# A minibinder against an antirestriction protein

The target was an antirestriction protein from Gammaproteobacteria: MTDFTITQVDFDRLLDQNDEEQAVRLFCFEQLLYRWADRLSCEYQGGLWLGMKLSNGGFYAYPATSQNWSISAENYYQGTMDSDTFGITASLYALCELANRTEADEDIETYYALRNYALMHSCTNAIMAAID

The starting design was a 66-residue minibinder: SGPLREEYYRTRAAILKAAESNSGMVKYLYDLLLDVDDDTVEDPDATEGALEEAVSAAQKLLSRLQ

Predicted structure:
């Protein structure tokens, strides 16, 4: 059984804000994340997001609101996710797009680190179906 | 909303000027960020809320650049 250590942080602590490249990278992730959240759920109307750092170097963010979200992905997945599962799903979409646009090894590695966590998540079937 | 789009483009121009000395990946990331926000602002069906978020994101970025 693979153990992950996860650490909840404020969103702006997901990357080093004293490093200009990392600060701008996080801004890019943030805007992509909000766009994908909006595309994935008609119920999304903004709000506070919290960060989660993973011991394998990956990260994601999720809505601070405790609720279930109706998800409708472009691949025709439909289902209900809690905020954590929704956050992982939106973060995977955002990190995938970031990696595709930058083609940087760092961004590719972050995407796969989160994807590996998602494969071990209790809601892996829903997450993996939504991102297929 | 015309005023929100006008505010966005004003802020965007200030960001490009403030960031013009950057090169490499940093410059690319600034360009990518503006491109993402541009997609929202240029959508004729964008809601006022989406436009407000794009303006807020651009203003936040500009404040970090000085």
């Amino acid at each position: 059984m693979t153990d992950f250590t996860i650490t909840q942080v404020d969103f702006d602590r997901l990357l080093d804000q004293n490093d200009e490249e990392q600060a701008v990278r996080l801004f890019c992730f943030e805007q992509l994340l909000y766009r994908w959240a909006d595309r994935l759920s008609c119920e999304y109307q903004g709000g506070l997001w919290l960060g989660m750092k993973l011991s394998n170097g990956g990260f994601y963010a999720y809505p601070a609101t405790s609720q279930n979200w109706s998800i409708s992905a472009e691949n025709y997945y439909q289902g209900t996710m809690d905020s954590d599962t929704f956050g992982i799903t939106a973060s995977l979409y955002a990190l995938c797009e970031l990696a595709n646009r930058t083609e940087a090894d760092e961004d590719i590695e972050t995407y796969y680190a989160l994807r590996n966590y998602a494969l071990m998540h209790s809601c892996t079937n829903a997450i993996m179906a939504a991102i297929d | 909303s015309g005023p929100l789009r006008e505010e966005y483009y004003r802020t965007r121009a200030a960001i490009l000027k403030a960031a013009e000395s950057n090169s490499g990946m940093v410059k690319y990331l600034y360009d990518l960020l503006l491109d993402v926000d541009d997609d929202t602002v240029e959508d004729p069906d964008a809601t006022e809320g989406a436009l407000e978020e794009a303006v807020s994101a651009a203003q936040k970025l500009l404040s970090r650049l000085q």

The site was mostly helical, with a nonpolar patch at target V24, F27 and C28 bordered by acidic E20 and E21 and basic R35 and R101. Binder helix 2 supplied most of the contacts, while helix 3 lay against target F27. All structures and outcomes here were computed, and none was tested experimentally.

Each mutant was compared with the parent sequence, meaning the best design up to that point, and only improvements were carried forward.

## Along helix 2

The first mutant combined M25→S and L33→I. The methionine had touched target E21, and the leucine target F27, C28 and Q31. This variant lost predicted affinity. S25 hydrogen-bonded to target E21, but I33 no longer reached target Q31. Reduced packing may have been the cost, though the two mutations were not separated.

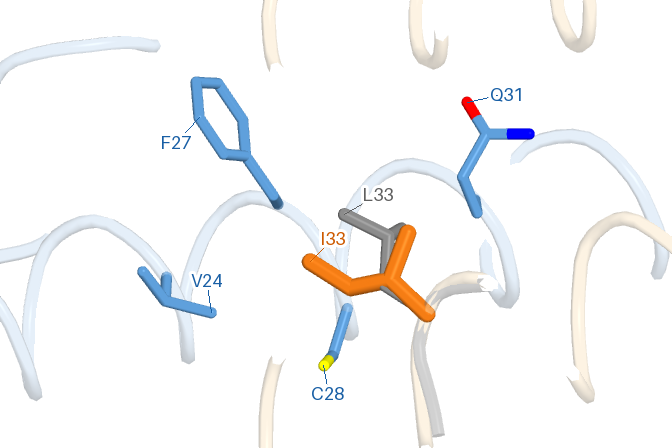
L33→I beside target F27, C28 and Q31, with the old side chain gray, the new one orange and target residues blue. Here and below, any dashes link polar atoms that lie close in one sampled model; the text goes by what most predictions agree on, which may be fewer bonds.

M25→P and V36→A altered the methionine on target E21 and a valine resting against target Q31, L32 and R35. The mutant was modelled as a severely compromised binder, with no reliable placement on the target. Proline can disturb a helix and alanine offers less packing surface, so either could have contributed.

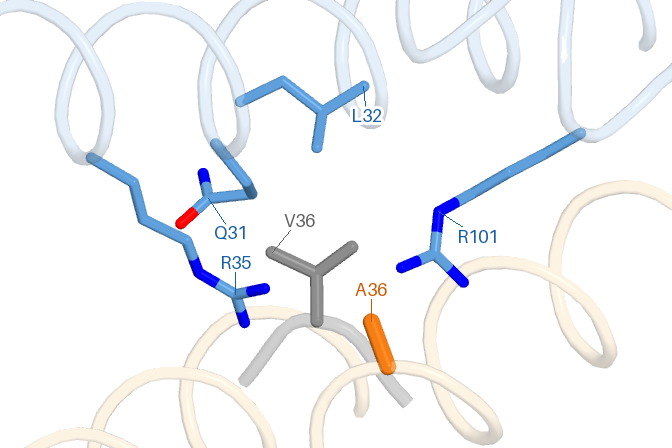
V36→A with target Q31, L32, R35 and R101.

V26→W replaced a valine that touched target E20 and E21. The prediction was a large affinity loss. The complex was too uncertain to read contacts from, but an indole ring may have been too bulky for this spot.

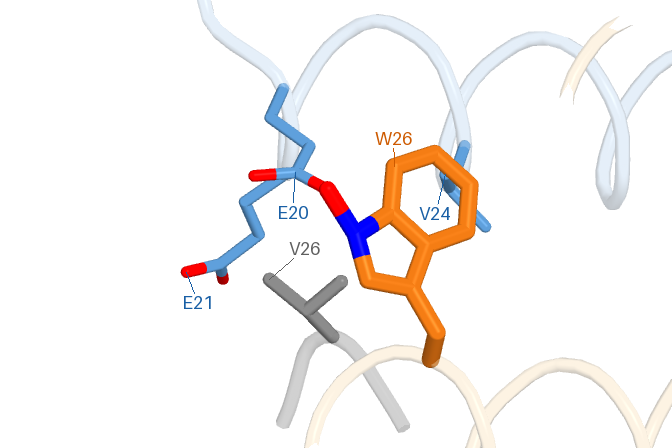
V26→W with target E20, E21 and V24.

Y30→L removed a tyrosine that hydrogen-bonded to target E20 and leaned on target V24. Adding this mutation was expected to weaken binding. Leucine retained the nonpolar contact without the hydrogen bond, and binder V26, L29 and V36 also lost some packing, suggesting a less well seated helix.

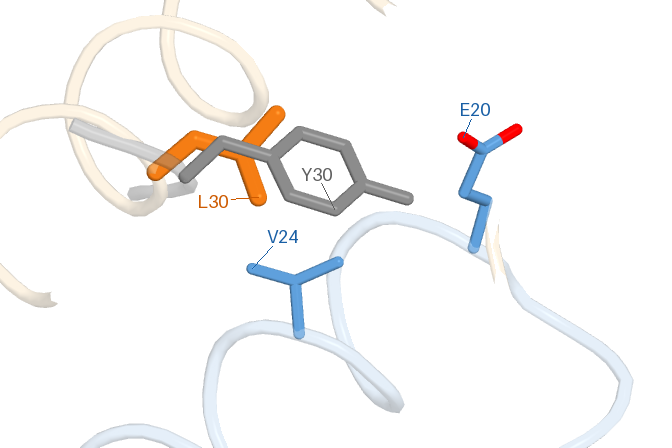
Y30→L with target E20 and V24.

Y28→Q changed a tyrosine that lay against target R101 and T102 and hydrogen-bonded to the arginine's backbone. The variant roughly kept its predicted affinity. Glutamine only grazed target T102, so the tyrosine's interactions apparently brought little net benefit.

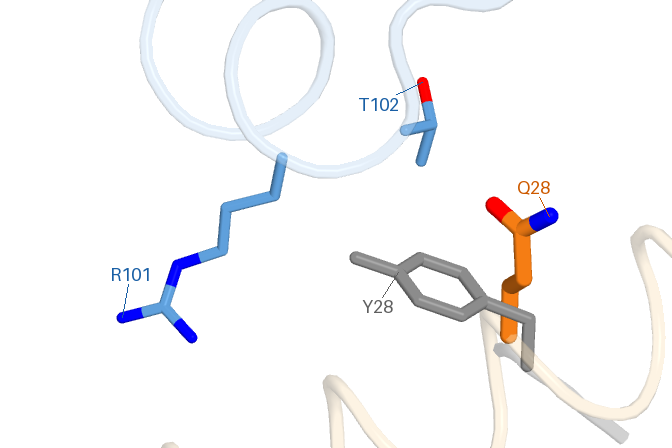
Y28→Q with target R101 and T102.

L33→W and V36→Q enlarged the leucine on target F27, C28 and Q31 and the valine on target Q31, L32 and R35. In the modelling, this mutant behaved as a much poorer binder. No trustworthy bound arrangement emerged, perhaps because the larger side chains crowded the middle of the interface.

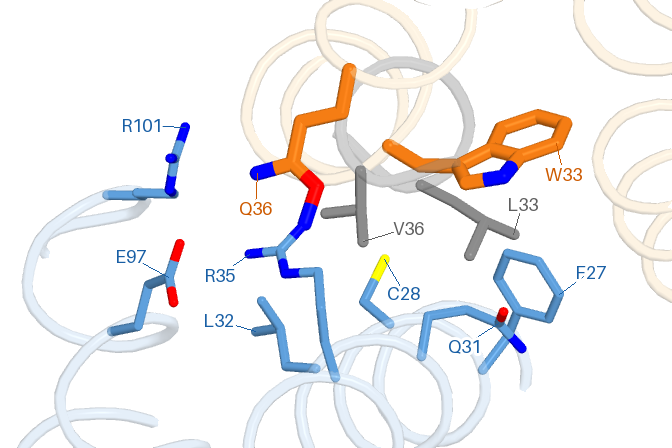
L33→W and V36→Q with target F27, C28, Q31, L32 and R35.

Y30→V came with D39→E. The tyrosine had contacted target E20 and V24, and the aspartate had formed a salt bridge with target R35. The result was a large predicted gain, and both mutations entered the parent sequence. E39 bridged target R35 and R101, while binder D35 lost its bridge to the latter. V30 only brushed target V24, which binder L61 now reached. Either glutamate's extra length or a closer fit around the small valine could have helped.

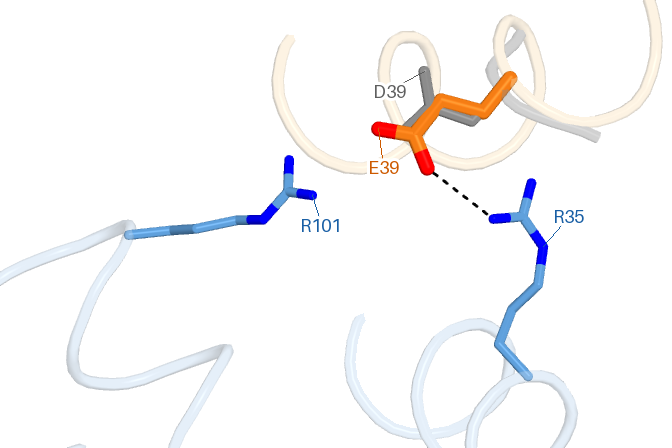
D39→E with target R35 and R101.

## Helices 2 and 3 around the nonpolar patch

E39→D and L61→E changed the glutamate paired with target R35 and R101 and the leucine on target V24 and F27. Together they were expected to make binding far weaker. D39 preserved both salt bridges, whereas E61 lost target V24. The likelier problem was the charge at 61, since shedding water from a carboxylate is costly against a nonpolar surface.

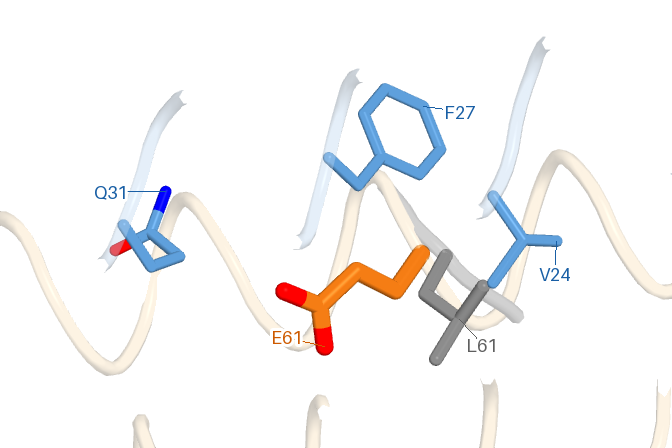
L61→E with target V24, F27 and Q31.

R64→M replaced an arginine that touched target F27 and hydrogen-bonded to the backbone of target Q17. The variant gained predicted affinity and became the parent sequence. Methionine spread across target A23, V24 and F27, where a flexible, uncharged side chain probably made a better match.

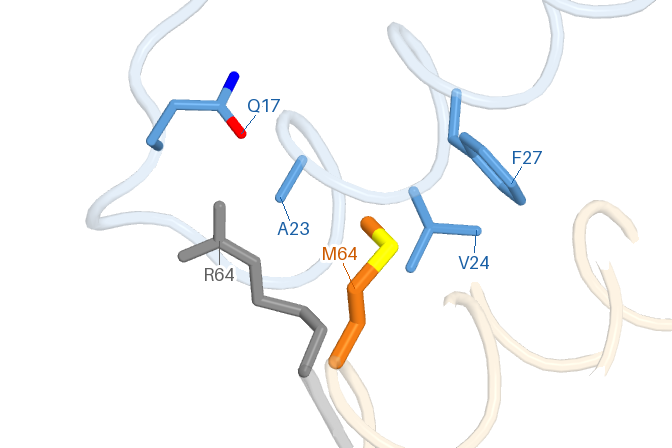
R64→M with target Q17, A23, V24 and F27.

Binder L32→V shortened a leucine that rested on target R101. The mutant was modelled as about equivalent to the parent sequence. Valine held that contact and added target C28, perhaps offsetting its smaller surface.

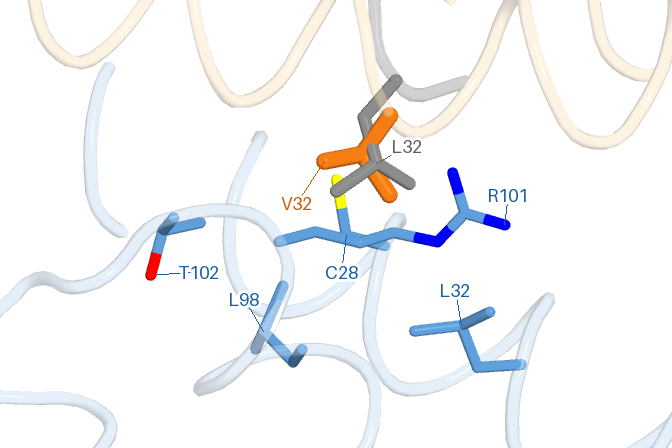
Binder L32→V with target C28, L32 and R101.

L29→F put a ring in place of the leucine lying among target V24, R25 and C28. The prediction was an affinity loss. Phenylalanine kept those partners and added target L98 and T102, so the contacts alone did not explain the result. The ring may have fitted only with strain.

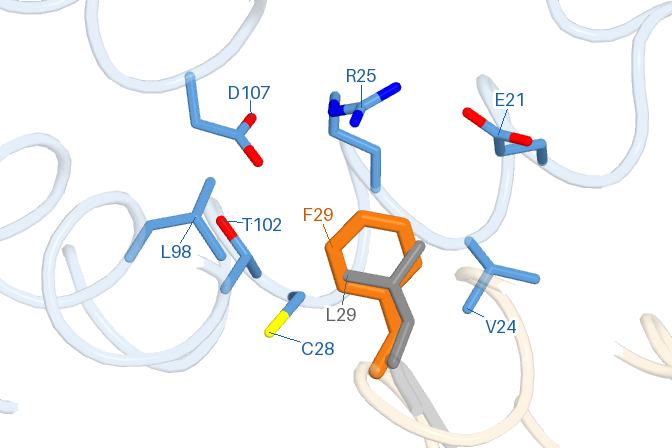
L29→F with target V24, R25, C28, L98 and T102.

M64→H exchanged the methionine covering target A23, V24 and F27. This mutation was expected to weaken binding. Histidine touched only target F27, supporting the idea that broad nonpolar coverage mattered here.

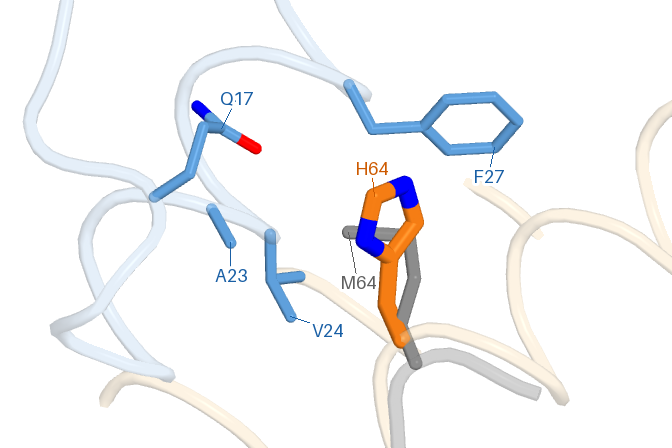
M64→H with target A23, V24 and F27.

Binder L32→I swapped the leucine on target R101 for its isomer. The variant gained computed affinity, and I32 joined the parent sequence. Isoleucine contacted target C28, L32 and R101. It branches near the backbone like valine but has an extra carbon, a shape that may have filled this space better than either alternative.

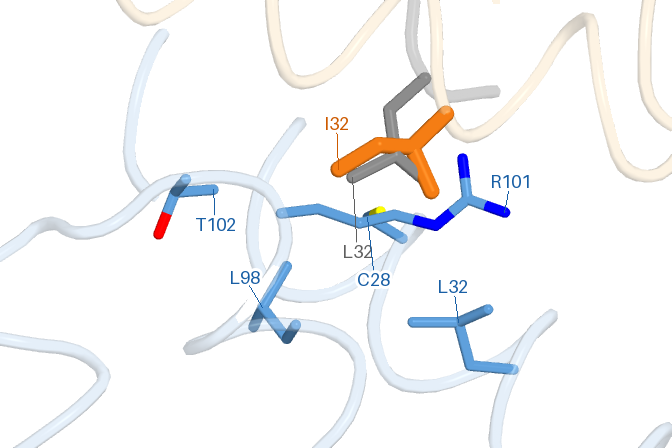
Binder L32→I with target C28, L32 and R101.

L29→E and K60→I replaced the leucine on target V24, R25 and C28 and a lysine alongside target F27. The mutant was predicted to be a badly compromised binder. I60 maintained the lysine's contact, but E29 lost target C28, suggesting that a charge was poorly tolerated in the leucine's place.

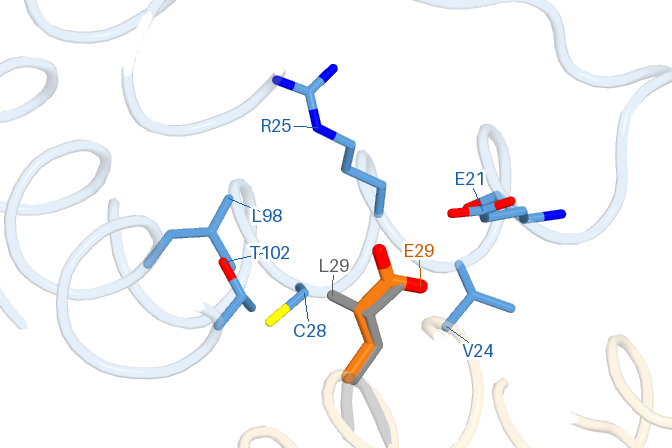
L29→E with target V24, R25 and C28.

L29→K was paired with I32→L, changing that same leucine and the isoleucine on target C28, L32 and R101. Predicted affinity fell sharply. K29 formed a salt bridge with target D107 but left target V24 and C28, while binder L32 kept the isoleucine's partners. Undoing the earlier improvement probably contributed, and the new bridge seemed a poor substitute for nonpolar packing.

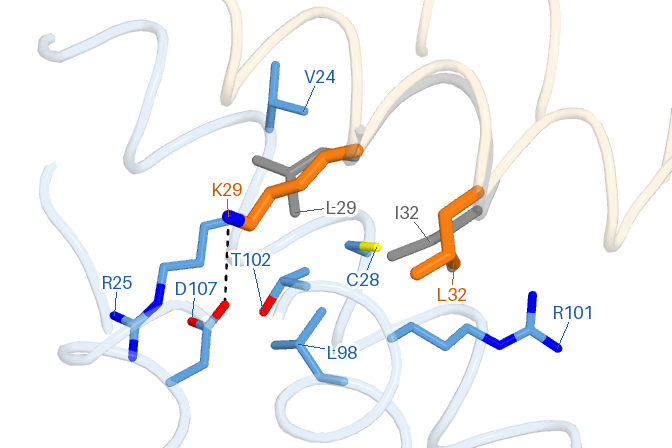
L29→K and I32→L with target V24, C28, R101 and D107.

K60→I alone changed the lysine beside target F27. It was expected to make little difference to binding. Isoleucine still touched the ring, although binder L61 and M64 lost some packing. This neutral result pointed to L29→E as the damaging mutation in the earlier pair.

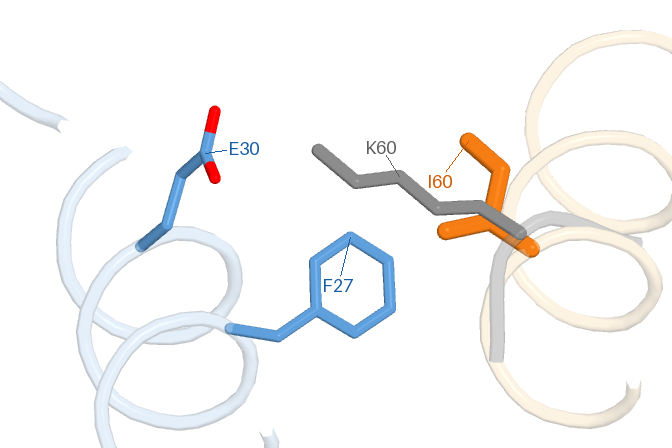
K60→I with target F27 and E30.

## The polar borders of the site

E39→D shortened a glutamate whose only salt bridge in this parent sequence was to target R35. The variant essentially kept its predicted affinity, and aspartate made the same bridge. Length at 39 thus seemed unimportant. That implicated Y30→V in the earlier gain and L61→E in the earlier loss, although neither was tested alone and the background had since changed.

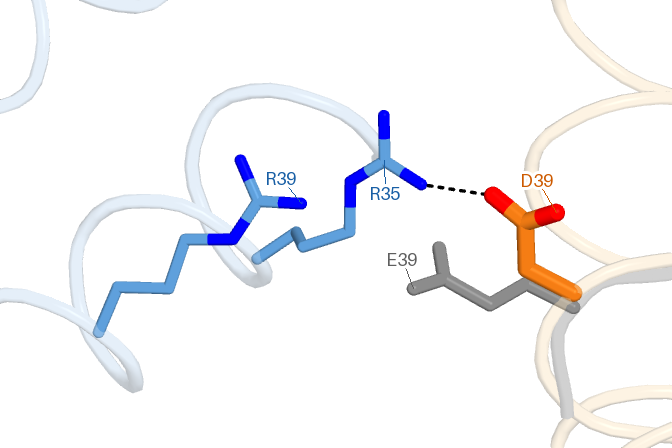
E39→D with target R35 and R39.

M25→D replaced a methionine touching target E21 and T102. The mutant was modelled as a poorer binder. Aspartate lost target T102 and sat close to target E21, where the like charges probably repelled each other.

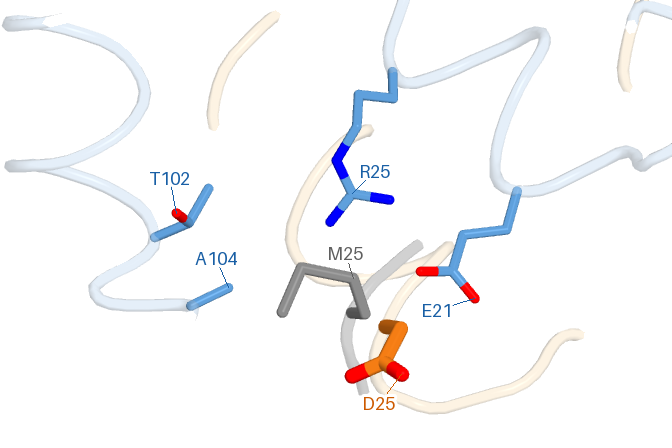
M25→D with target E21 and T102.

Y28→I changed a tyrosine that by then had no consistent contact with the target. The prediction was an affinity gain, and the mutation was kept. Isoleucine settled against target T102, plausibly suiting the threonine's methyl group better than tyrosine or glutamine had.

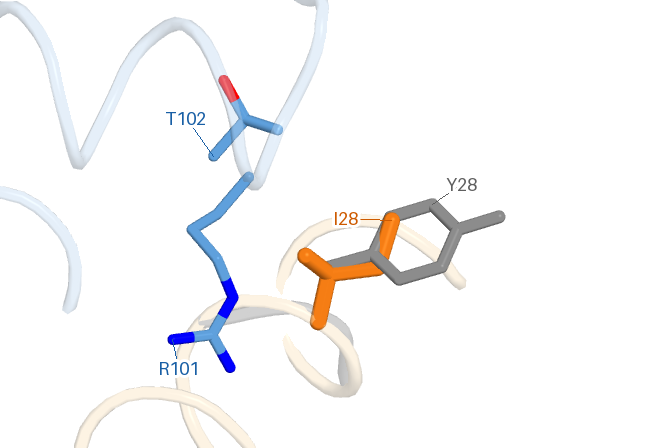
Y28→I with target R101 and T102.

## The whole interface

The best design carried Y28→I, Y30→V, L32→I, D39→E and R64→M. It had a confidently modelled interface and was predicted to bind far better than the start.

Its sequence was: SGPLREEYYRTRAAILKAAESNSGMVKILVDILLDVDDETVEDPDATEGALEEAVSAAQKLLSMLQ

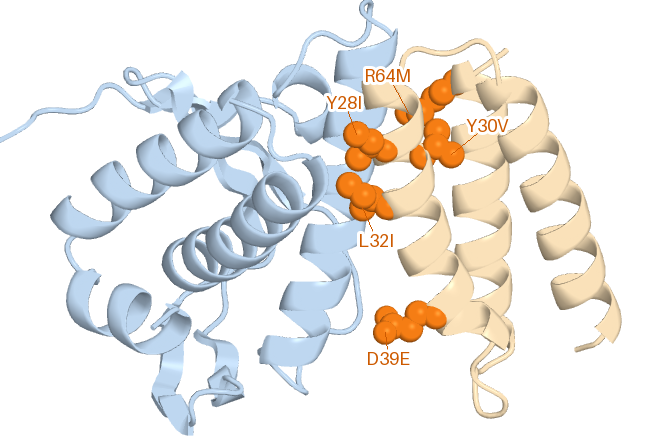
The final complex, with the target pale blue, the binder pale orange and side chains that differ from the start as orange spheres.

The predictions favored a binder face of medium-sized nonpolar side chains. L29, I32 and L33 surrounded target C28, L61 and M64 covered target F27, and I28 met target T102. Compact valines at 26, 30 and 36 accompanied the best results, though leucine at 30 fared worse than tyrosine. At the borders, either acid at binder 39 served opposite target R35, methionine was preferred at 25, and position 60 accepted lysine or isoleucine.

The predictions disfavored large rings at binder 26 and 29, polar residues at 64, and an acid at 25 beside target E21. Paired mutations also argued, less directly, against charges at 29 and 61 and against reshaping L33 or V36.